# Substitutions in a minibinder against a bacterial 2'-5' RNA ligase

Target, bacterial 2'-5' RNA ligase: MPFAVHMELDPYAAAELRPIIEHVERISPDVVTPRRLKVEPHISLAVYDGLDPEPLTNALDRFSANMSAPSVKLSSIGLFPGPASVLFAAPVVSEELLILHRDFHAAAASAGAACWPHYLPENWVPHVTLGEQLSPEEAGAAISGAMGLWQPVAASLHRISLVRFHPVELLWHRQLPG

Starting binder: DDDDDDEEEYVARTLRLVLRAVEAFRRRHAGDGRFVYVQIIYLYRRGGKWGALRFYISSDPPSPVRVERVRLRR

This is the structural model for those sequences.
């Protein structure tokens, strides 16, 4: 059972991504999108396999207790290629974003052994998934259409949450002040 | 081993598709100043360690494809 720590985009930023998400859904009946999963568009700080979530929720409480919502600029789109490709929007990778991510993993160090490797601090590629499970043909069509709809998005990461997948269940969350 | 060959094919296919899409976008917007930045990020595992190969592609002429190879830990 994977667990994920999400930093969710504010509603205005999420709305700016909606046309691309809808485009991808029209291309691929089987695509997995935030809308179809019923999660908000987000940047994942970590994904974990097989853990007790309680220590992680305690770490999240401490990590976020005095946190203001970070600002990010989504400045590009991209693909993780493969038989099940992922279309994403990518933030400008600022020093502040990297420090935030490192501080999270320090606070949640006890869960680190269960963390998927490319969410660890040295490996992290921050992104907002717009659609996944795209065939290569679908990914080509998706990126082509997304280019026509794309403009950079200013976003606030206004809510942090812990989610269990398959099915999606919200286990813990905190609204971050502006 | 067989997974490595398949992965190279997916990266190459994706790169070709994206380059075609970026070129089409550039032609369509040659006079209006619109541009996009596109990334292709291939995450791979070699010798028990993770790595990343990043392709940065801009529609802004005469920008070439920029490739960044990043070694990831564990």
């Amino acid at each position: 059972m994977p667990f994920a720590v999400h930093m969710e985009l504010d509603p205005y930023a999420a709305a700016e991504l909606r046309p691309i998400i809808e485009h991808v859904e029209r291309i691929s009946p089987d695509v997995v999108t935030p809308r179809r999963l019923k999660v908000e568009p987000h940047i994942s700080l970590a994904v974990y396999d097989g853990l007790d979530p309680e220590p992680l929720t305690n770490a999240l409480d401490r990590f976020s207790a005095n946190m203001s919502a970070p600002s990010v600029k989504l400045s590009s789109i991209g693909l993780f290629p493969g038989p099940a490709s992922v279309l994403f929007a990518a933030p400008v990778v600022s020093e502040e974003l990297l420090i935030l991510h490192r501080d999270f993993h320090a606070a949640a160090a006890s869960a680190g052994a269960a963390c998927w490797p490319h969410y660890l601090p040295e490996n992290w590629v921050p992104h907002v998934t717009l659609g996944e499970q795209l065939s290569p043909e679908e990914a080509g069509a998706a990126i082509s259409g997304a280019m026509g709809l794309w403009q950079p998005v200013a976003a606030s990461l206004h809510r942090i949450s812990l989610v269990r997948f398959h099915p999606v269940e919200l286990l813990w969350h905190r609204q971050l002040p502006g | 081993d067989d997974d490595d060959d398949d992965e190279e094919e997916y990266v190459a296919r994706t790169l070709r598709l994206v380059l075609r899409a970026v070129e089409a976008f550039r032609r369509r917007h040659a006079g209006d100043g619109r541009f996009v930045y596109v990334q292709i990020i291939y995450l791979y595992r070699r010798g028990g360690k993770w790595g990343a190969l990043r392709f940065y592609i801009s529609s802004d002429p005469p920008s070439p494809v920029r490739v960044e190879r990043v070694r990831l830990r564990r």

All structures and binding changes described here come from computational prediction, not from measurement.

## Variant 1: Ile10, Tyr25 and Arg43

The binder receives isoleucine in place of Tyr10, tyrosine in place of Phe25 and arginine in place of Leu43. On its helix, Tyr10 touches target Gly82, Pro83 and Pro136, and Phe25 touches target Met147. On its first strand, Leu43 meets target Phe80 and His118.

The variant ranks better than the starting design and becomes the incumbent, the design on which further substitutions are made. Ile10 trades target Pro136 for Pro81, while Tyr25 and Arg43 retain their predecessors' partners. Arginine may suit this aromatic patch by packing while offering a charged tip to solvent, but no single substitution can be credited.

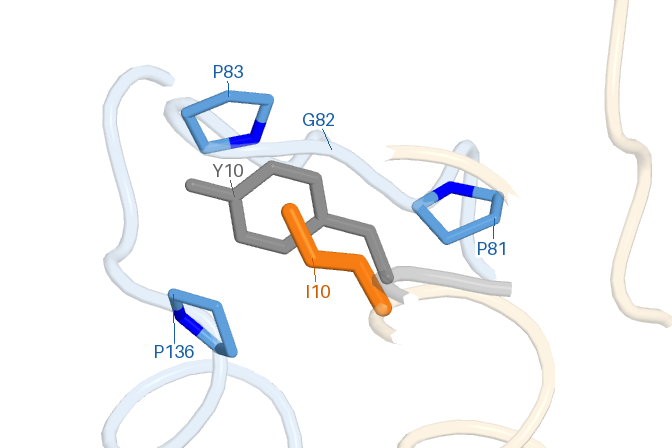
Isoleucine (orange) in place of Tyr10 (gray), with target Pro81, Gly82, Pro83 and Pro136 in blue. Here and below, any dashes link polar atoms that lie close in one sampled model; the text counts only contacts that most of the models share.

## Variant 2: His34, Tyr36 and Ala38

This variant has histidine in place of Arg34, tyrosine in place of Val36 and alanine in place of Val38. Arg34 has no consistent partner, both valines touch target Met147, and Val38 also reaches target Ile143.

The predicted effect is strongly negative. The binder cannot be placed reliably, so its new contacts are unknown. Alanine may underfill the hydrophobic patch, or tyrosine may crowd it.

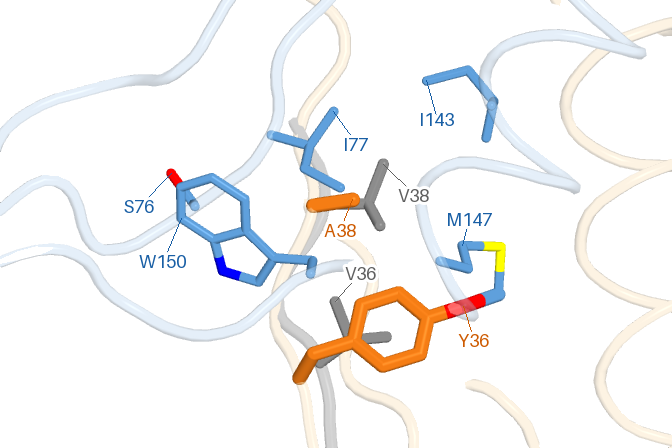
Alanine in place of Val38 and tyrosine in place of Val36, near target Ile143, Met147 and Trp150.

## Variant 3: Phe39, Val40 and Asn50

The substitutions are phenylalanine in place of Gln39, valine in place of Ile40 and asparagine in place of Trp50. Gln39 hydrogen-bonds to target Ser76 and pairs backbone to backbone with target Ile77 and Leu79. Ile40 touches target Pro81, and Trp50 covers target Pro117, His118 and Asn123.

Predicted affinity is much lower. Phe39 keeps the pairing and rests on target Ser76 and Ala90, Val40 retains its partner, and Asn50 makes no lasting contact. Losing the serine hydrogen bond, the broad tryptophan surface or both is the likely cost.

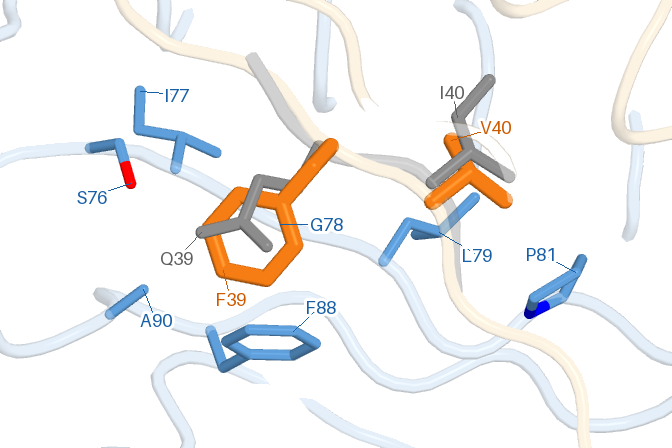
Phenylalanine in place of Gln39 and valine in place of Ile40, with target Ser76, Pro81 and Ala90.

## Variant 4: Val14, Ile38 and Leu39

Here the binder carries valine in place of Thr14, isoleucine in place of Val38 and leucine in place of Gln39. The outgoing side chains contact target Pro81, the Ile143/Met147 patch and Ser76, respectively.

The combination is predicted to be neutral and is not kept. Val14 adds target Pro136, Ile38 adds target Ile77, and Leu39 reaches target Phe88 but cannot bond to the serine. Extra nonpolar packing may offset the missing hydrogen bond.

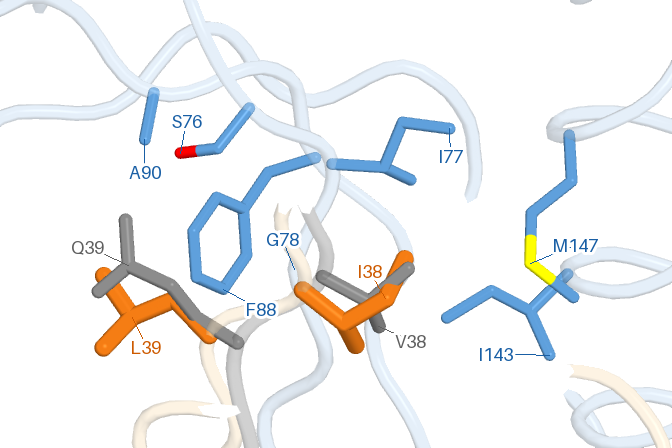
Leucine in place of Gln39 and isoleucine in place of Val38, with target Ser76, Ile77, Phe88 and Met147.

## Variant 5: Pro39 and Gln43

Proline in place of Gln39 alters a residue paired with the target strand, while glutamine in place of Arg43 alters one lying against target Phe80 and His118.

The variant ranks far worse. Pro39 touches target Gly78 and stays paired with Leu79, but loses the hydrogen bonds to Ser76 and Ile77. Gln43 retains only target His118. Proline has no backbone amide hydrogen to donate, which probably weakens the strand pairing, although the lost aromatic contact may also matter.

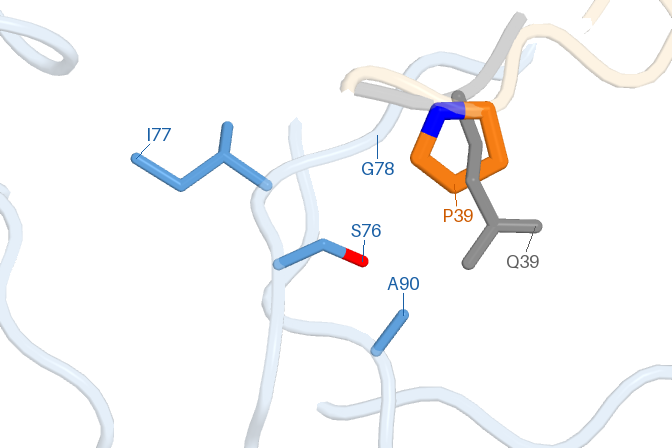
Proline in place of Gln39, beside target Ser76, Ile77 and Gly78.

## Variant 6: Trp38 and Leu41

Tryptophan in place of Val38 accompanies leucine in place of Ile41. Val38 faces target Ile143 and Met147, while Ile41 bonds to the backbone of target Leu79 and contacts Phe80 and Phe88.

The pair is predicted to destabilize the complex severely, and no trustworthy binding geometry emerges. Tryptophan may be too large for its site, and leucine lacks the β-branching that favors a strand.

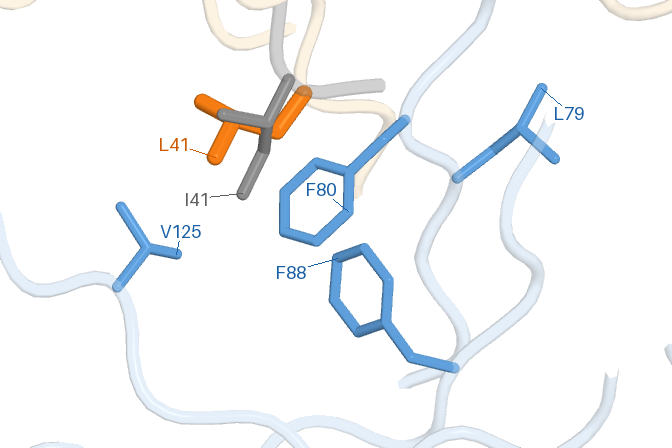
Leucine in place of Ile41, with target Leu79, Phe80, Phe88 and Val125.

## Variant 7: Leu22, His34 and Met43

The binder takes leucine in place of Val22, histidine in place of Arg34 and methionine in place of Arg43. Val22 touches target Met147, Arg34 lacks a regular partner, and Arg43 meets target Phe80 and His118.

The predicted effect is negative. Those contacts persist, Met43 adds target Val125, and binder Val36 gains target Ile77, so the contacts do not explain the decline.

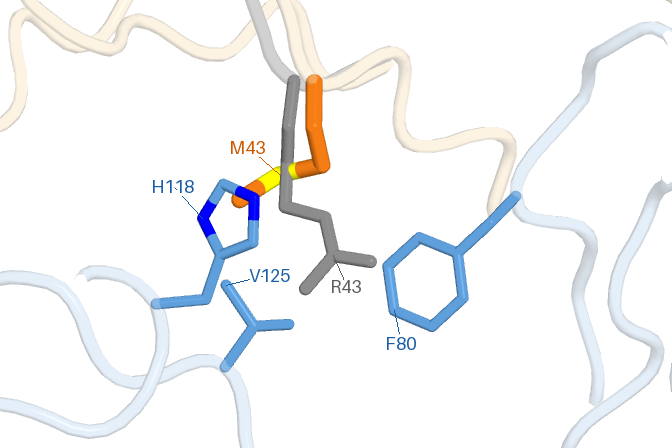
Methionine in place of Arg43, with target Phe80, His118 and Val125.

## Variant 8: Lys25 and Trp43

This variant puts lysine in place of Tyr25, which lies on target Met147, and tryptophan in place of Arg43, which lies on target Phe80 and His118.

It is predicted to be strongly deleterious. Both positions keep their partners and Trp43 adds target Val125, but the helix contacts shift: binder Ile10 loses target Pro81 and Gly82, while binder Thr14 and Leu17 gain target Pro136. A charge beside methionine, or bulk at position 43, may disturb how the binder sits.

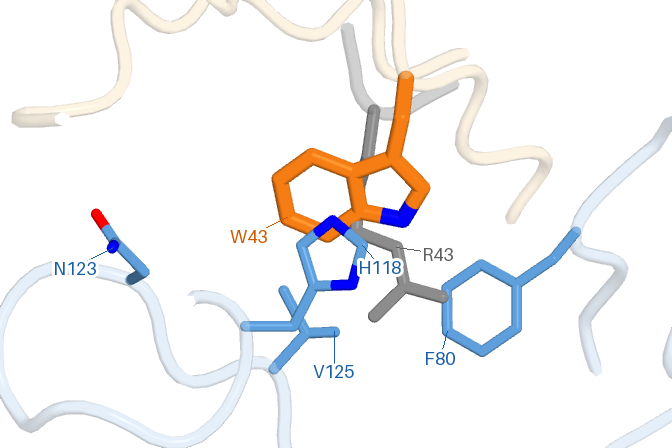
Tryptophan in place of Arg43, near target Phe80, His118, Asn123 and Val125.

## Variant 9: Ile38, Leu39 and Val54

Isoleucine in place of Val38 and leucine in place of Gln39 return, now with valine in place of Arg54. Val38 contacts target Ile143 and Met147, Gln39 bonds to target Ser76, and Arg54 only grazes target Val125.

Predicted affinity is far lower. Ile38 keeps its partners, Leu39 keeps only the backbone pairing, and Val54 does not engage the target. Because the shared substitutions are tolerated in variant 4, losing Arg54 is a plausible cause, though that variant also carries Val14.

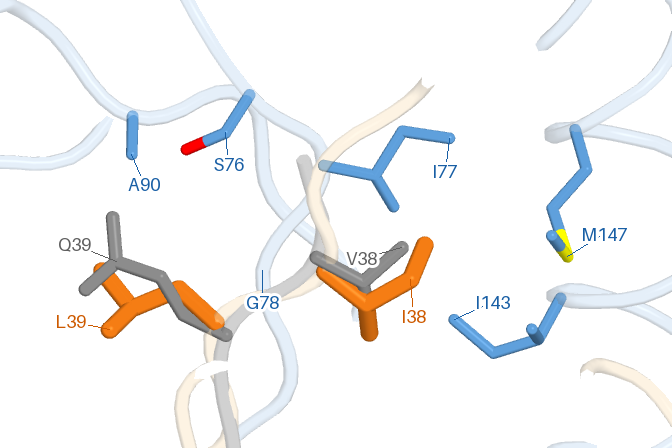
Leucine in place of Gln39 and isoleucine in place of Val38, with target Ser76, Ile143 and Met147.

## Variant 10: Leu25 and Trp41

The substitutions are leucine in place of Tyr25, a neighbor of target Met147, and tryptophan in place of Ile41, which sits against target Phe80 and Phe88.

The design ranks much worse, and its modelled placement is too uncertain to assign contacts. A bulky indole at position 41 could force the paired strands apart, although Leu25 may contribute.

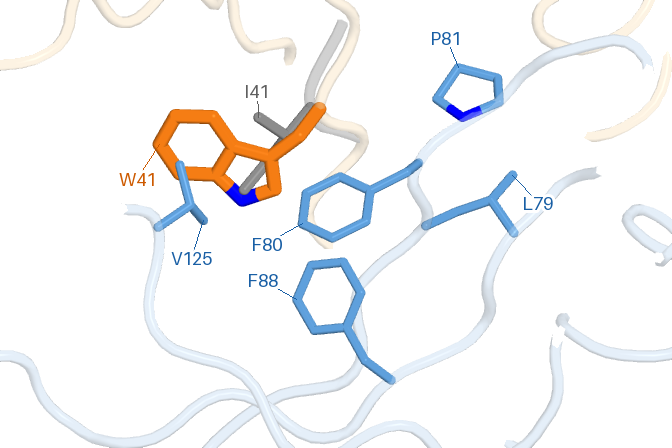
Tryptophan in place of Ile41, with target Leu79, Phe80 and Phe88.

## Variant 11: Thr2 and Glu3

Threonine in place of Asp2 and glutamate in place of Asp3 change the binder's amino terminus, where neither aspartate holds a target contact.

Predicted affinity is essentially unchanged, and the incumbent stays. Binder Leu72 picks up target Asn123, but the new residues remain away from the interface, which probably explains the tolerance.

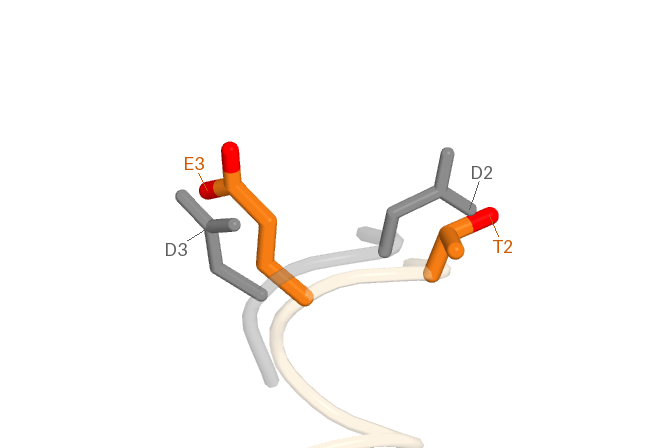
Threonine in place of Asp2 and glutamate in place of Asp3, with no target residue near enough to show.

## Variant 12: Arg42 and Leu54

This variant has arginine in place of Tyr42 and leucine in place of Arg54. The original residues merely brush target Pro81 and Val125, respectively.

The predicted effect is sharply negative. Arg42 rests on target Pro81 and Leu54 finds no stable partner. Binder Ile10 loses target Pro81 and Gly82, and binder Val36 loses target Met147. These scattered losses suggest that one or both original residues help maintain the binder's shape.

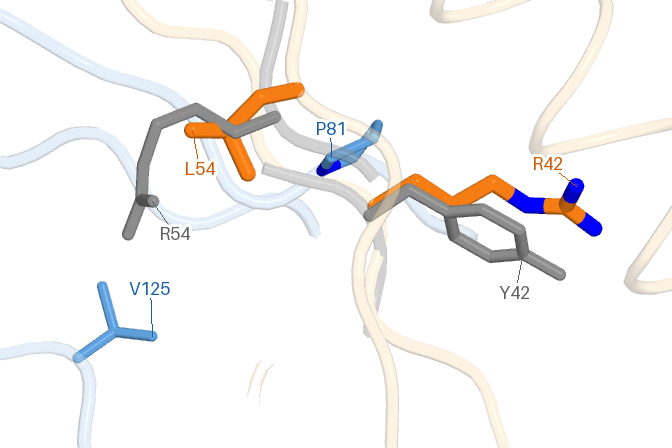
Arginine in place of Tyr42 and leucine in place of Arg54, with target Pro81 and Val125.

## Variant 13: Asn37 and Asp52

The binder receives asparagine in place of Tyr37, whose backbone pairs with target Ile77, and aspartate in place of Ala52, a second-strand residue without a regular target contact.

The pair is predicted to be beneficial, and this variant becomes the incumbent. Asn37 preserves the pairing and touches target Ser76, while Asp52 hydrogen-bonds to target His118. Binder Arg13 loses its salt bridge to target Glu137. A carboxylate is a natural partner for histidine and may drive the gain, but the substitutions are not tested separately.

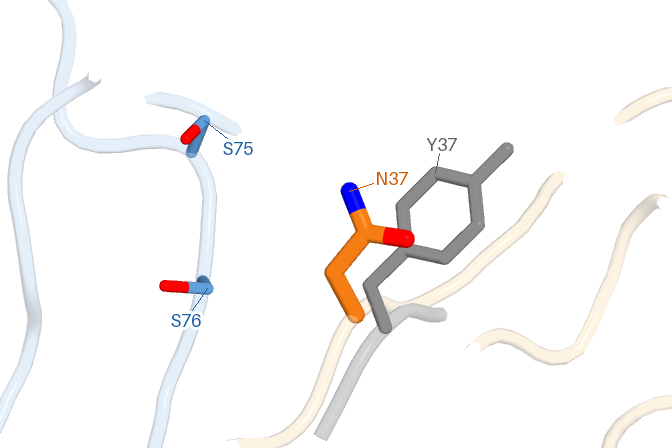
Asparagine in place of Tyr37, beside target Ser75 and Ser76.

## Variant 14: Leu39, Thr43 and Lys70

Leucine in place of Gln39 joins threonine in place of Arg43 and lysine in place of Val70. The Gln39 side chain engages target Ser76 and Phe88, Arg43 meets target Phe80 and His118, and Val70 has no persistent partner.

This variant ranks far worse than the new incumbent. Lys70 bonds to the backbone of target Glu122, but Leu39 forfeits the serine hydrogen bond and Thr43 loses target Phe80. Since Leu39 is tolerated in variant 4, the short threonine is a reasonable suspect.

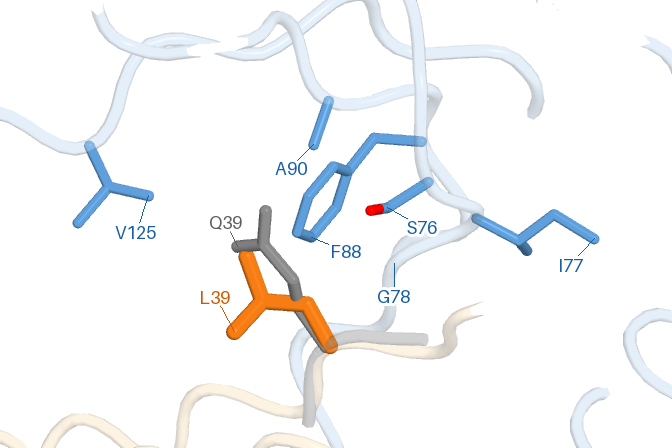
Leucine in place of Gln39, with target Ser76, Ile77 and Phe88.

## Variant 15: Pro37 and Pro43

The first strand takes proline in place of Asn37, which contacts target Ser76 and Ile77, and proline in place of Arg43, which contacts target Phe80 and His118.

Together they are predicted to destabilize the complex greatly. Pro37 keeps its contacts, including the backbone hydrogen bond, whereas Pro43 loses target Phe80. That loss and proline's constraint on strand geometry are plausible causes.

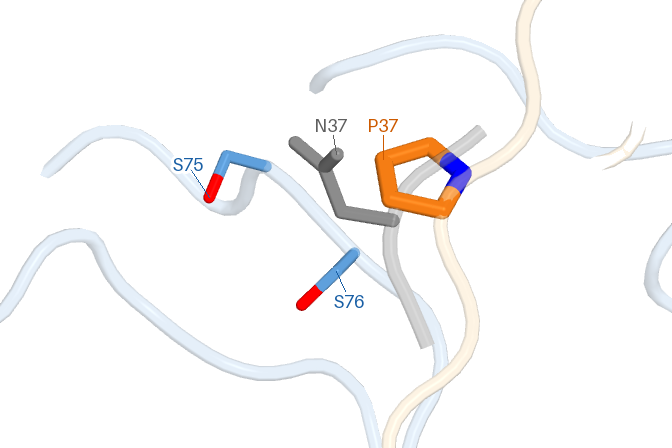
Proline in place of Asn37, beside target Ser75 and Ser76.

## Variant 16: Glu5 and Ile38

This variant carries glutamate in place of Asp5, which has no settled target contact, and isoleucine in place of Val38, which now only skims target Ile77, Gly78, Ile143 and Met147.

The predicted effect is neutral, and neither substitution is kept. Glu5 stays free, while Ile38 makes fuller contact with target Ile77, Ile143 and Met147. The site apparently accepts an extra carbon without rewarding it.

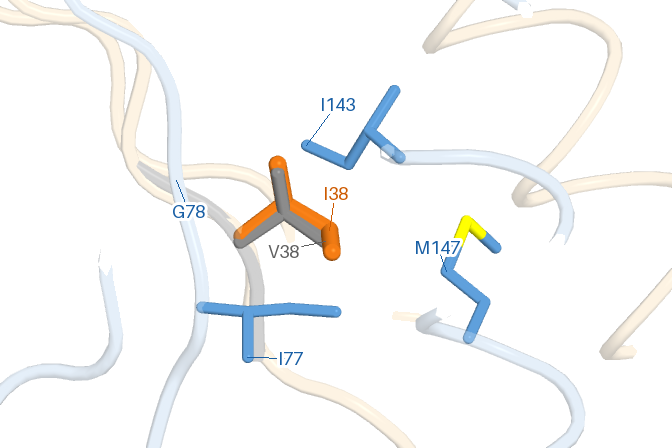
Isoleucine in place of Val38, with target Ile77, Gly78, Ile143 and Met147.

## Final design

The best design is variant 13, which combines Ile10, Tyr25 and Arg43 with Asn37 and Asp52. It ranks far better than the starting binder, and its interface is predicted with confidence.

Final binder: DDDDDDEEEIVARTLRLVLRAVEAYRRRHAGDGRFVNVQIIYRYRRGGKWGDLRFYISSDPPSPVRVERVRLRR

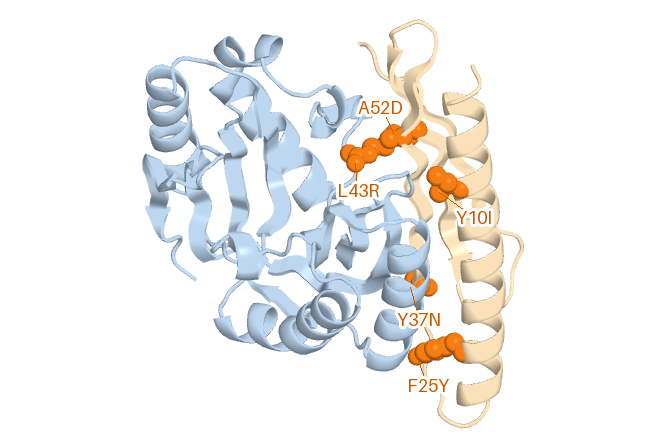
The final complex, with the target pale blue, the binder pale orange and side chains that differ from the start as orange spheres.

## What the predictions favor

The predictions favor a binder strand whose positions 37, 39 and 41 pair with the backbone of target Ile77 and Leu79. Side-chain preferences are inferred from grouped substitutions. They point to glutamine at 39 for target Ser76, valine or isoleucine at 38 near target Ile143, and isoleucine at 41 against target Phe80 and Phe88. Alongside, binder helix residues Ile10 and Thr14 cover the target's Pro81–Pro83 loop, while Ala21, Val22 and Tyr25 offer nonpolar surface to target Met147.

Around target His118, the favored binder residues are an arginine at 43 that also reaches target Phe80, a broad aromatic at 50 and a hydrogen-bonding aspartate at 52. The predictions disfavor variants with proline in the pairing strand, tryptophan at 38, 41 or 43, alanine at 38, or a residue at 43 that falls short of the phenylalanine. Variants replacing binder Tyr42 or Arg54 also rank poorly, so light contact with the target does not make a residue safe to change.